The binder covers a surface of 8-oxo-dGTP diphosphatase from Sphingomonas where several strands are flanked by loops. The patch is rich in aromatic and other nonpolar side chains, and a 90-residue helical minibinder meets it with its fourth and fifth helices. Nothing here is measured in an experiment: all structures and binding effects are computational predictions.

Target sequence: MVRDPPRARGDVARFGASCMTDPIGAAVAVGAIIARDGRLLLGLRSPYRRRCPGRWDLPGGHVEDGETVVEAARRELMEEIGIIAERIGLLVTLNLLDVGGRPMLLSIMRVAEWRGSPTLRDHEHVALGWFTPDAAAELPDLAVDAYRPVFGRLRLNSF

Starting binder: MLDLLNELREKIKSGAEPKEIDKAAQKLALALKAANSLDTRKEVGREVMAESDEEVKMQLKMLVLRYAFKYDNELGPTMYFIFAELKRQQ

This is the structural model for those sequences.
Amino acid sequence: MVRDPPRARGDVARFGASCMTDPIGAAVAVGAIIARDGRLLLGLRSPYRRRCPGRWDLPGGHVEDGETVVEAARRELMEEIGIIAERIGLLVTLNLLDVGGRPMLLSIMRVAEWRGSPTLRDHEHVALGWFTPDAAAELPDLAVDAYRPVFGRLRLNSF
Amino acid sequence: MLDLLNELREKIKSGAEPKEIDKAAQKLALALKAANSLDTRKEVGREVMAESDEEVKMQLKMLVLRYAFKYDNELGPTMYFIFAELKRQQ
């Protein structure tokens, strides 16, 4: 769902619809970009998920109370794919609106250093795939439409 | 190749144990990798998408993708785009 940006915030850009938004009010979430051999990692959401079924997404999730975006990204990466993220920085914050018009802040994090081998640790995703940024931007079923311009401008050699 | 797909389909429809369903799915994905044939991959894709039972089709797609991506960096994306193109044509 696309809406005009709130005037009170000035130049907040309009973003595409997001099927990731769930909570009433402003939700805060992270998505983590990890890179290997010029490719970024995405997870294919289970077709049985209530939100964004069967869509490609960054590893991540909601930021919990008392947690920074860095802490949330580190936690989610260990929980979902079993990697230890060691150097994490903010790449961009997306201002999204859910289908009900409620705001959601999604912090996309760059993970410059990490250890381990990404593996599926639960049933929330059915597959993990490594995509070049251009291939990721062209996927027909992304969980967040606003990922497309982010992936399309991404330069993984600066990670 | 279609006999391996039919084995998987029948295990899903009969409610076989999850381990047996996964084993059949792994066997299919490894055969798709070994055959290394776009025509064969498209044939399997068409047969999966032709399944009339929506729940069985969903499970077939999920399992094909899970093990295709697990076993090969080219097979996974190939099967995904085959499914996406077939869906677009419907």

At the start, binder helix 4 runs from the target's P47 and Y48 loop across the strands, with E55 hydrogen bonding to target Y48 and R66 to the backbone of target V126. Helix 5 reaches the target loop spanning L139 to D141. Each trial applies one or more swaps to the running best and is compared with it.

## Trial 1: Q59H

Binder Q59, in helix 4, only grazes target Y48. Our model estimates that Q59H diminishes binding. The histidine holds no lasting contact with the target. Its ring may fit less well than a flexible amide, though the loss of so faint a contact explains little. The starting design remains the running best.

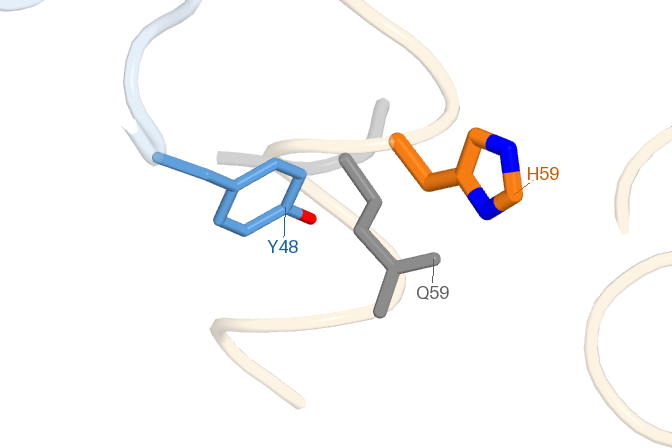
Q59H beside target Y48, with the old side chain in gray, the new one in orange and the target in blue. In every panel, a dashed line is a polar contact in that particular model; the description keeps to bonds found in a majority of the models.

## Trial 2: Y80F

Binder Y80, in helix 5, lies against target W56, L139 and P140 and hydrogen bonds to D141. Binding is evaluated for Y80F, which is predicted to hurt it badly. The variant cannot be placed on the target with confidence. Phenylalanine keeps the ring and lacks only the hydroxyl, so the bond to the acidic D141 probably helps anchor this helix. Y80 stays.

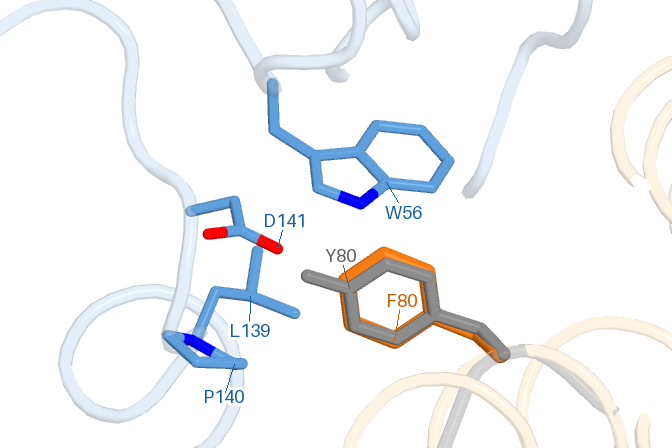
Y80F laid onto the earlier design's pose, with target W56, L139, P140 and D141.

## Trial 3: M58R

Binder M58, in helix 4, rests on target P47 and Y48. If M58R is introduced, binding is predicted to improve. Arginine rests on the same residues, and binder F81 gains contact with target L139. A long, flexible stem can plausibly do methionine's packing while the charged tip suits a position near solvent, although no new hydrogen bond appears. M58R joins the running best.

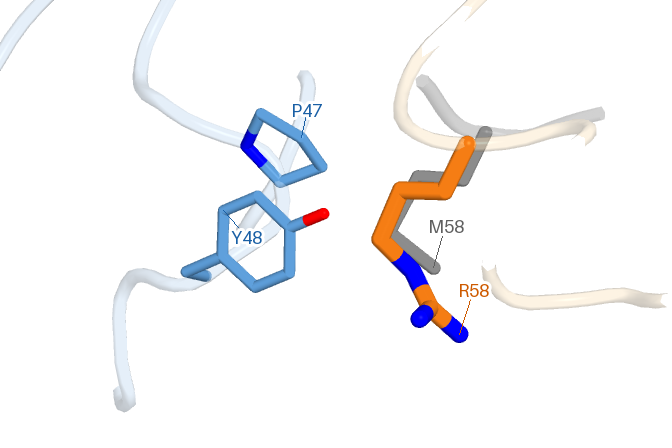
M58R with target P47 and Y48.

## Trial 4: M49F

Binder M49 sits in helix 3 and has no persistent contact with the target. Our model estimates that M49F weakens binding. Phenylalanine does not reach the target either, and the contact between binder F81 and target L139 disappears. The effect seems indirect, perhaps because a bulky ring shifts the packing among the binder's helices. M49 stays.

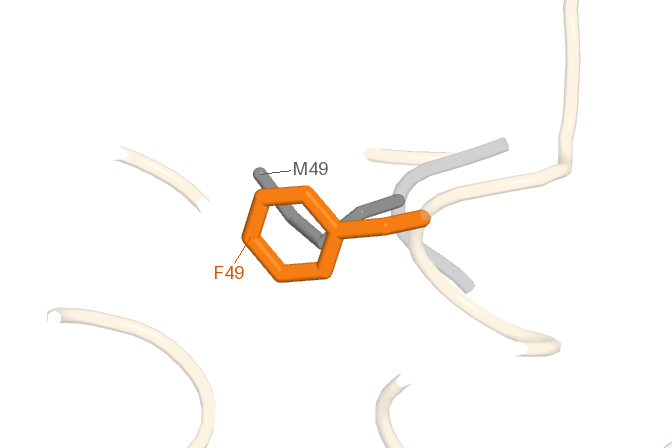
M49F, with no target residue near enough to be drawn.

## Trial 5: F69L+A84V

Binder F69, in helix 4, covers target W56, A127, G129 and F131, while A84, in helix 5, just brushes target P140. Binding is evaluated for F69L+A84V, which is expected to reduce it sharply. No reliable binding arrangement emerges. Leucine may fill the space at 69 less well than a flat ring, but the paired swaps cannot be judged separately. Neither is kept.

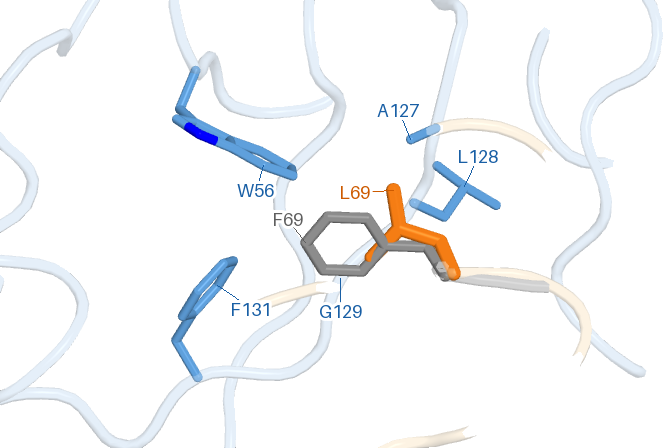
F69L laid onto the earlier design's pose, with target W56, A127, L128, G129 and F131.

## Trial 6: F69V

Binder F69, which spans target W56, A127, G129 and F131, now changes alone. If F69V is introduced, binding is predicted to weaken greatly. The binder's position again becomes uncertain. The small target residues A127 and G129 likely leave a hollow beside the aromatic W56 and F131, which phenylalanine fills and shorter aliphatic side chains do not. F69 stays.

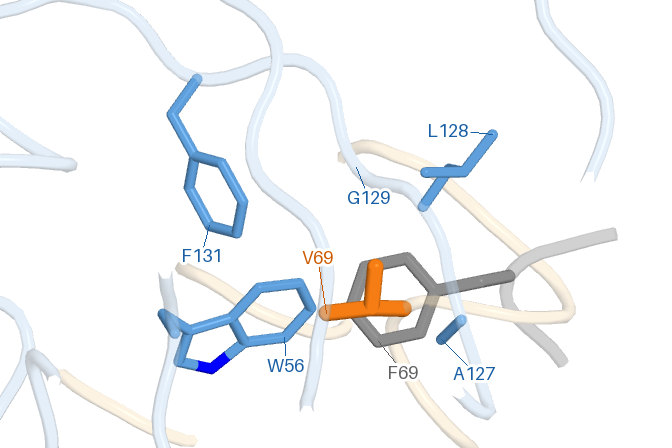
F69V with target W56, A127, L128, G129 and F131.

## Trial 7: Q59M

Binder Q59 has only its faint contact with target Y48. Our model estimates that Q59M greatly diminishes binding. Methionine skims Y48 much as glutamine does, so the contacts do not explain the drop. The swap is discarded.

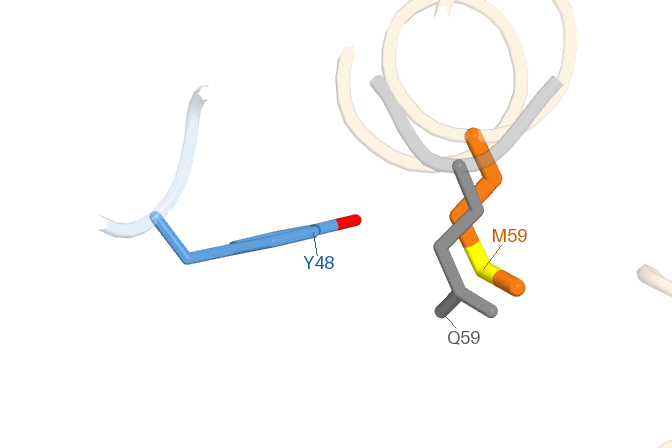
Q59M beside target Y48.

## Trial 8: R58Y+M62V

Binder R58 and M62, a helical turn apart, both lean on target P47 and Y48, and M62 also reaches V126. Binding is evaluated for R58Y+M62V, which is predicted to hurt it severely. The model finds no dependable placement. A rigid ring at 58 could crowd the loop, and a short valine at 62 could leave a gap, but this trial cannot apportion the loss. The running best is unchanged.

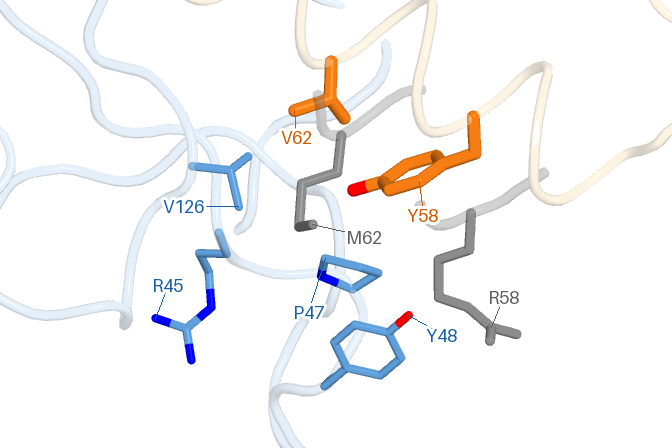
R58Y+M62V with target R45, P47, Y48 and V126.

## Trial 9: Q59I

Binder Q59 again starts at the fringe of target Y48. If Q59I is introduced, binding is expected to weaken substantially. The complex is no longer modelled with confidence. Histidine, methionine and isoleucine differ in shape and polarity, yet all fare worse, suggesting that the glutamine amide serves some role, perhaps within the binder, that its target contact does not reveal. Q59 stays.

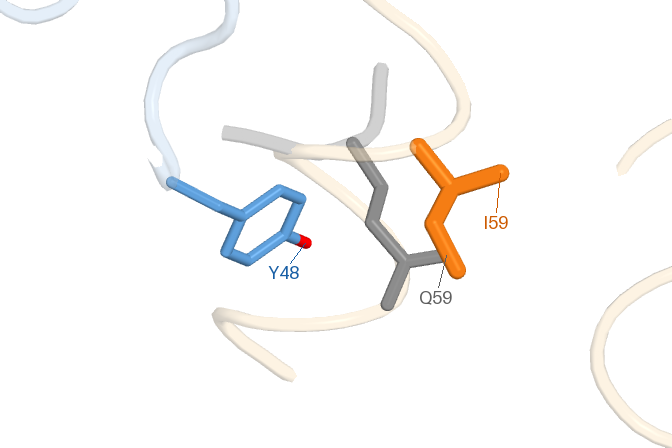
Q59I beside target Y48.

## Trial 10: R58F

Binder R58 lies along target P47 and Y48. Our model estimates that R58F sharply diminishes binding. No convincing docked structure results. Rings often pack well against proline and tyrosine, but this spot accommodates methionine and arginine, so it may need a slender chain that bends around the loop. R58 stays.

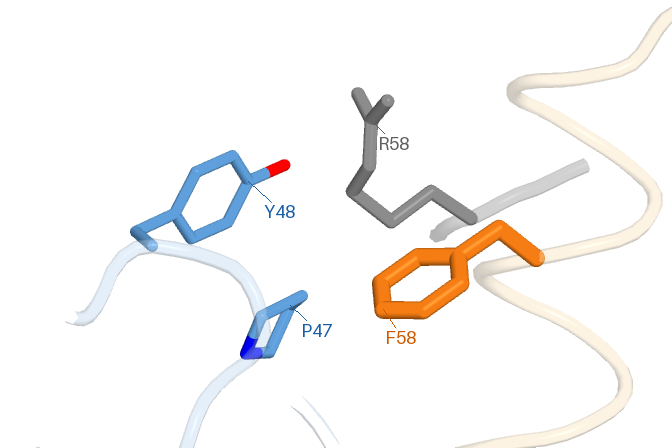
R58F with target P47 and Y48.

## Trial 11: M62W+L65I

Binder M62 touches target P47, Y48 and V126, while L65, also in helix 4, now only grazes target L44 and A127. Binding is evaluated for M62W+L65I, which is predicted to lower it greatly. The binder has no well-defined place on the target. Tryptophan may be too bulky, or isoleucine's branch near the backbone may disturb the helix; neither is tested alone. Both swaps are dropped.

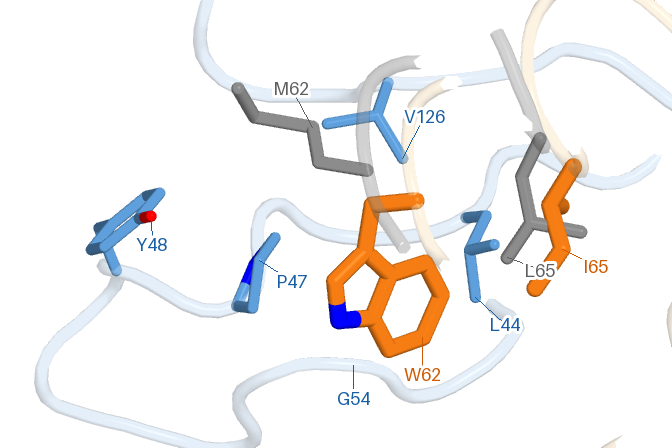
M62W+L65I with target L44, P47, Y48, G54 and V126.

## Trial 12: R58Y

Binder R58, against target P47 and Y48, now changes with M62 left intact. If R58Y is introduced, binding is predicted to fall steeply. As with phenylalanine, the placement is unreliable, which supports the inference that an aromatic ring fits poorly here. R58Y is enough to account for trial 8, leaving the effect of M62V unknown. R58 stays.

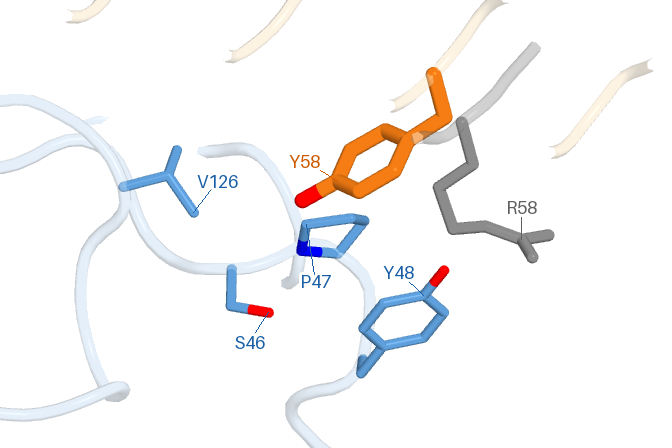
R58Y with target S46, P47, Y48 and V126.

## Trial 13: F81Y+A84Y

In helix 5, binder F81 contacts target L139, and A84 barely reaches target P140. Our model estimates that F81Y+A84Y boosts binding. Both tyrosines settle against P140, and binder R66 picks up contact with target L120. The rings probably cover more of the proline's nonpolar surface, while their hydroxyls tolerate solvent. Neither swap can take the credit alone, and both enter the running best.

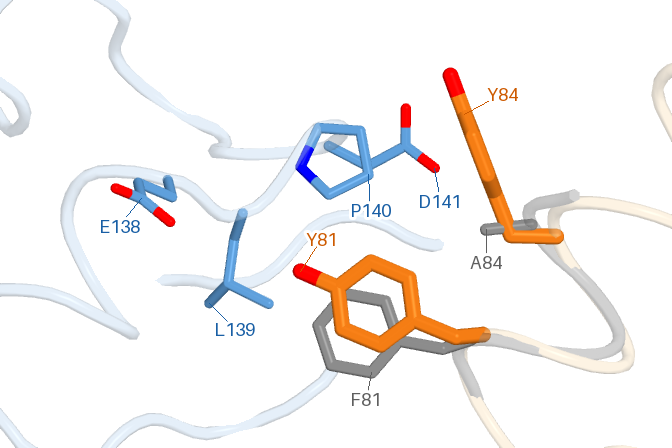
F81Y+A84Y with target E138, L139, P140 and D141.

## Trial 14: P77Q

Binder P77, in helix 5, makes only glancing contact with target F131. Binding is evaluated for P77Q, which is predicted to help it greatly. Glutamine presses against F131 and hydrogen bonds to the backbone of target W130. Binder N73 also gains a bond to that backbone and packs against W130. The amides likely satisfy exposed backbone groups on the target strand, which proline's side chain cannot do, and removing proline may also relax the helix. P77Q is carried forward.

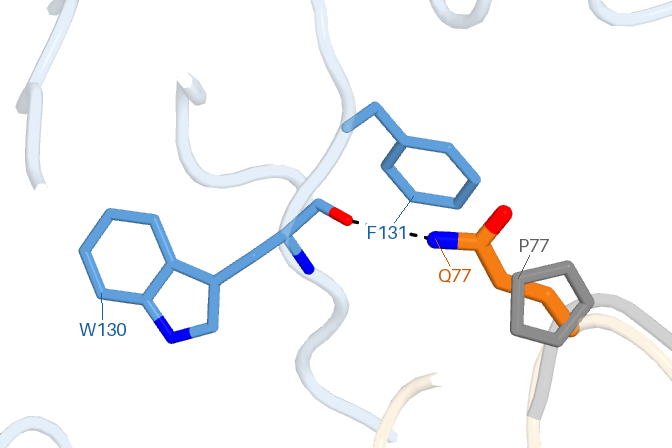
P77Q with target W130 and F131.

## Trial 15: Q77N+Y80K

Binder Q77 bonds to the backbone of target W130 and contacts F131, while Y80 rests on target W56 and P140 and bonds to D141. If Q77N+Y80K is introduced, binding is expected to weaken drastically. The model cannot settle on a trustworthy complex. Asparagine may be too short to reach the strand, and lysine, though it could pair with D141, lacks tyrosine's ring. Either or both may be responsible, and neither is kept.

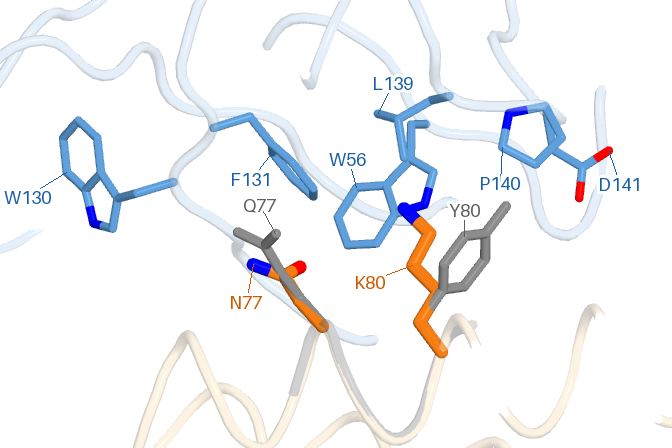
Q77N+Y80K laid onto the earlier design's pose, with target W56, W130, F131, L139, P140 and D141.

## What this target wants

The best design overall comes from trial 14 and carries M58R+P77Q+F81Y+A84Y. Its interface is modelled with confidence, and its predicted binding is far better than that of the start.

Final binder: MLDLLNELREKIKSGAEPKEIDKAAQKLALALKAANSLDTRKEVGREVMAESDEEVKRQLKMLVLRYAFKYDNELGQTMYYIFYELKRQQ

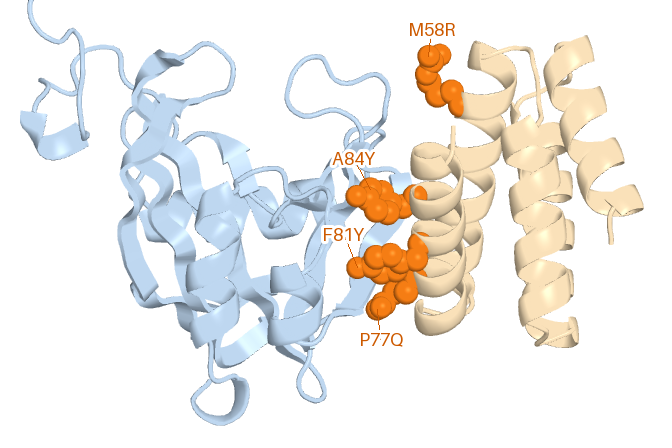
The whole final complex, with the target in pale blue, the binder in pale orange and the side chains that differ from the start as orange spheres.

On binder helix 4, the predictions favor long, flexible side chains against target P47 and Y48, with arginine preferred at 58 and methionine retained at 62. They favor phenylalanine at 69 over the strands. Binder E55 and R66 supply modelled hydrogen bonds to target Y48 and V126, though neither position is varied.

On binder helix 5, they favor glutamine at 77, which joins N73 in bonding to the target's W130 backbone. They also favor tyrosine at 80, for its packing and its bond to target D141, and the tyrosine pair at 81 and 84 against target P140.

The predictions argue against aromatic rings at binder position 58, shrinking F69 and removing the hydroxyl of Y80. They also disfavor every swap tried at Q59 and M49, so a residue with little or no target contact is not necessarily free to change.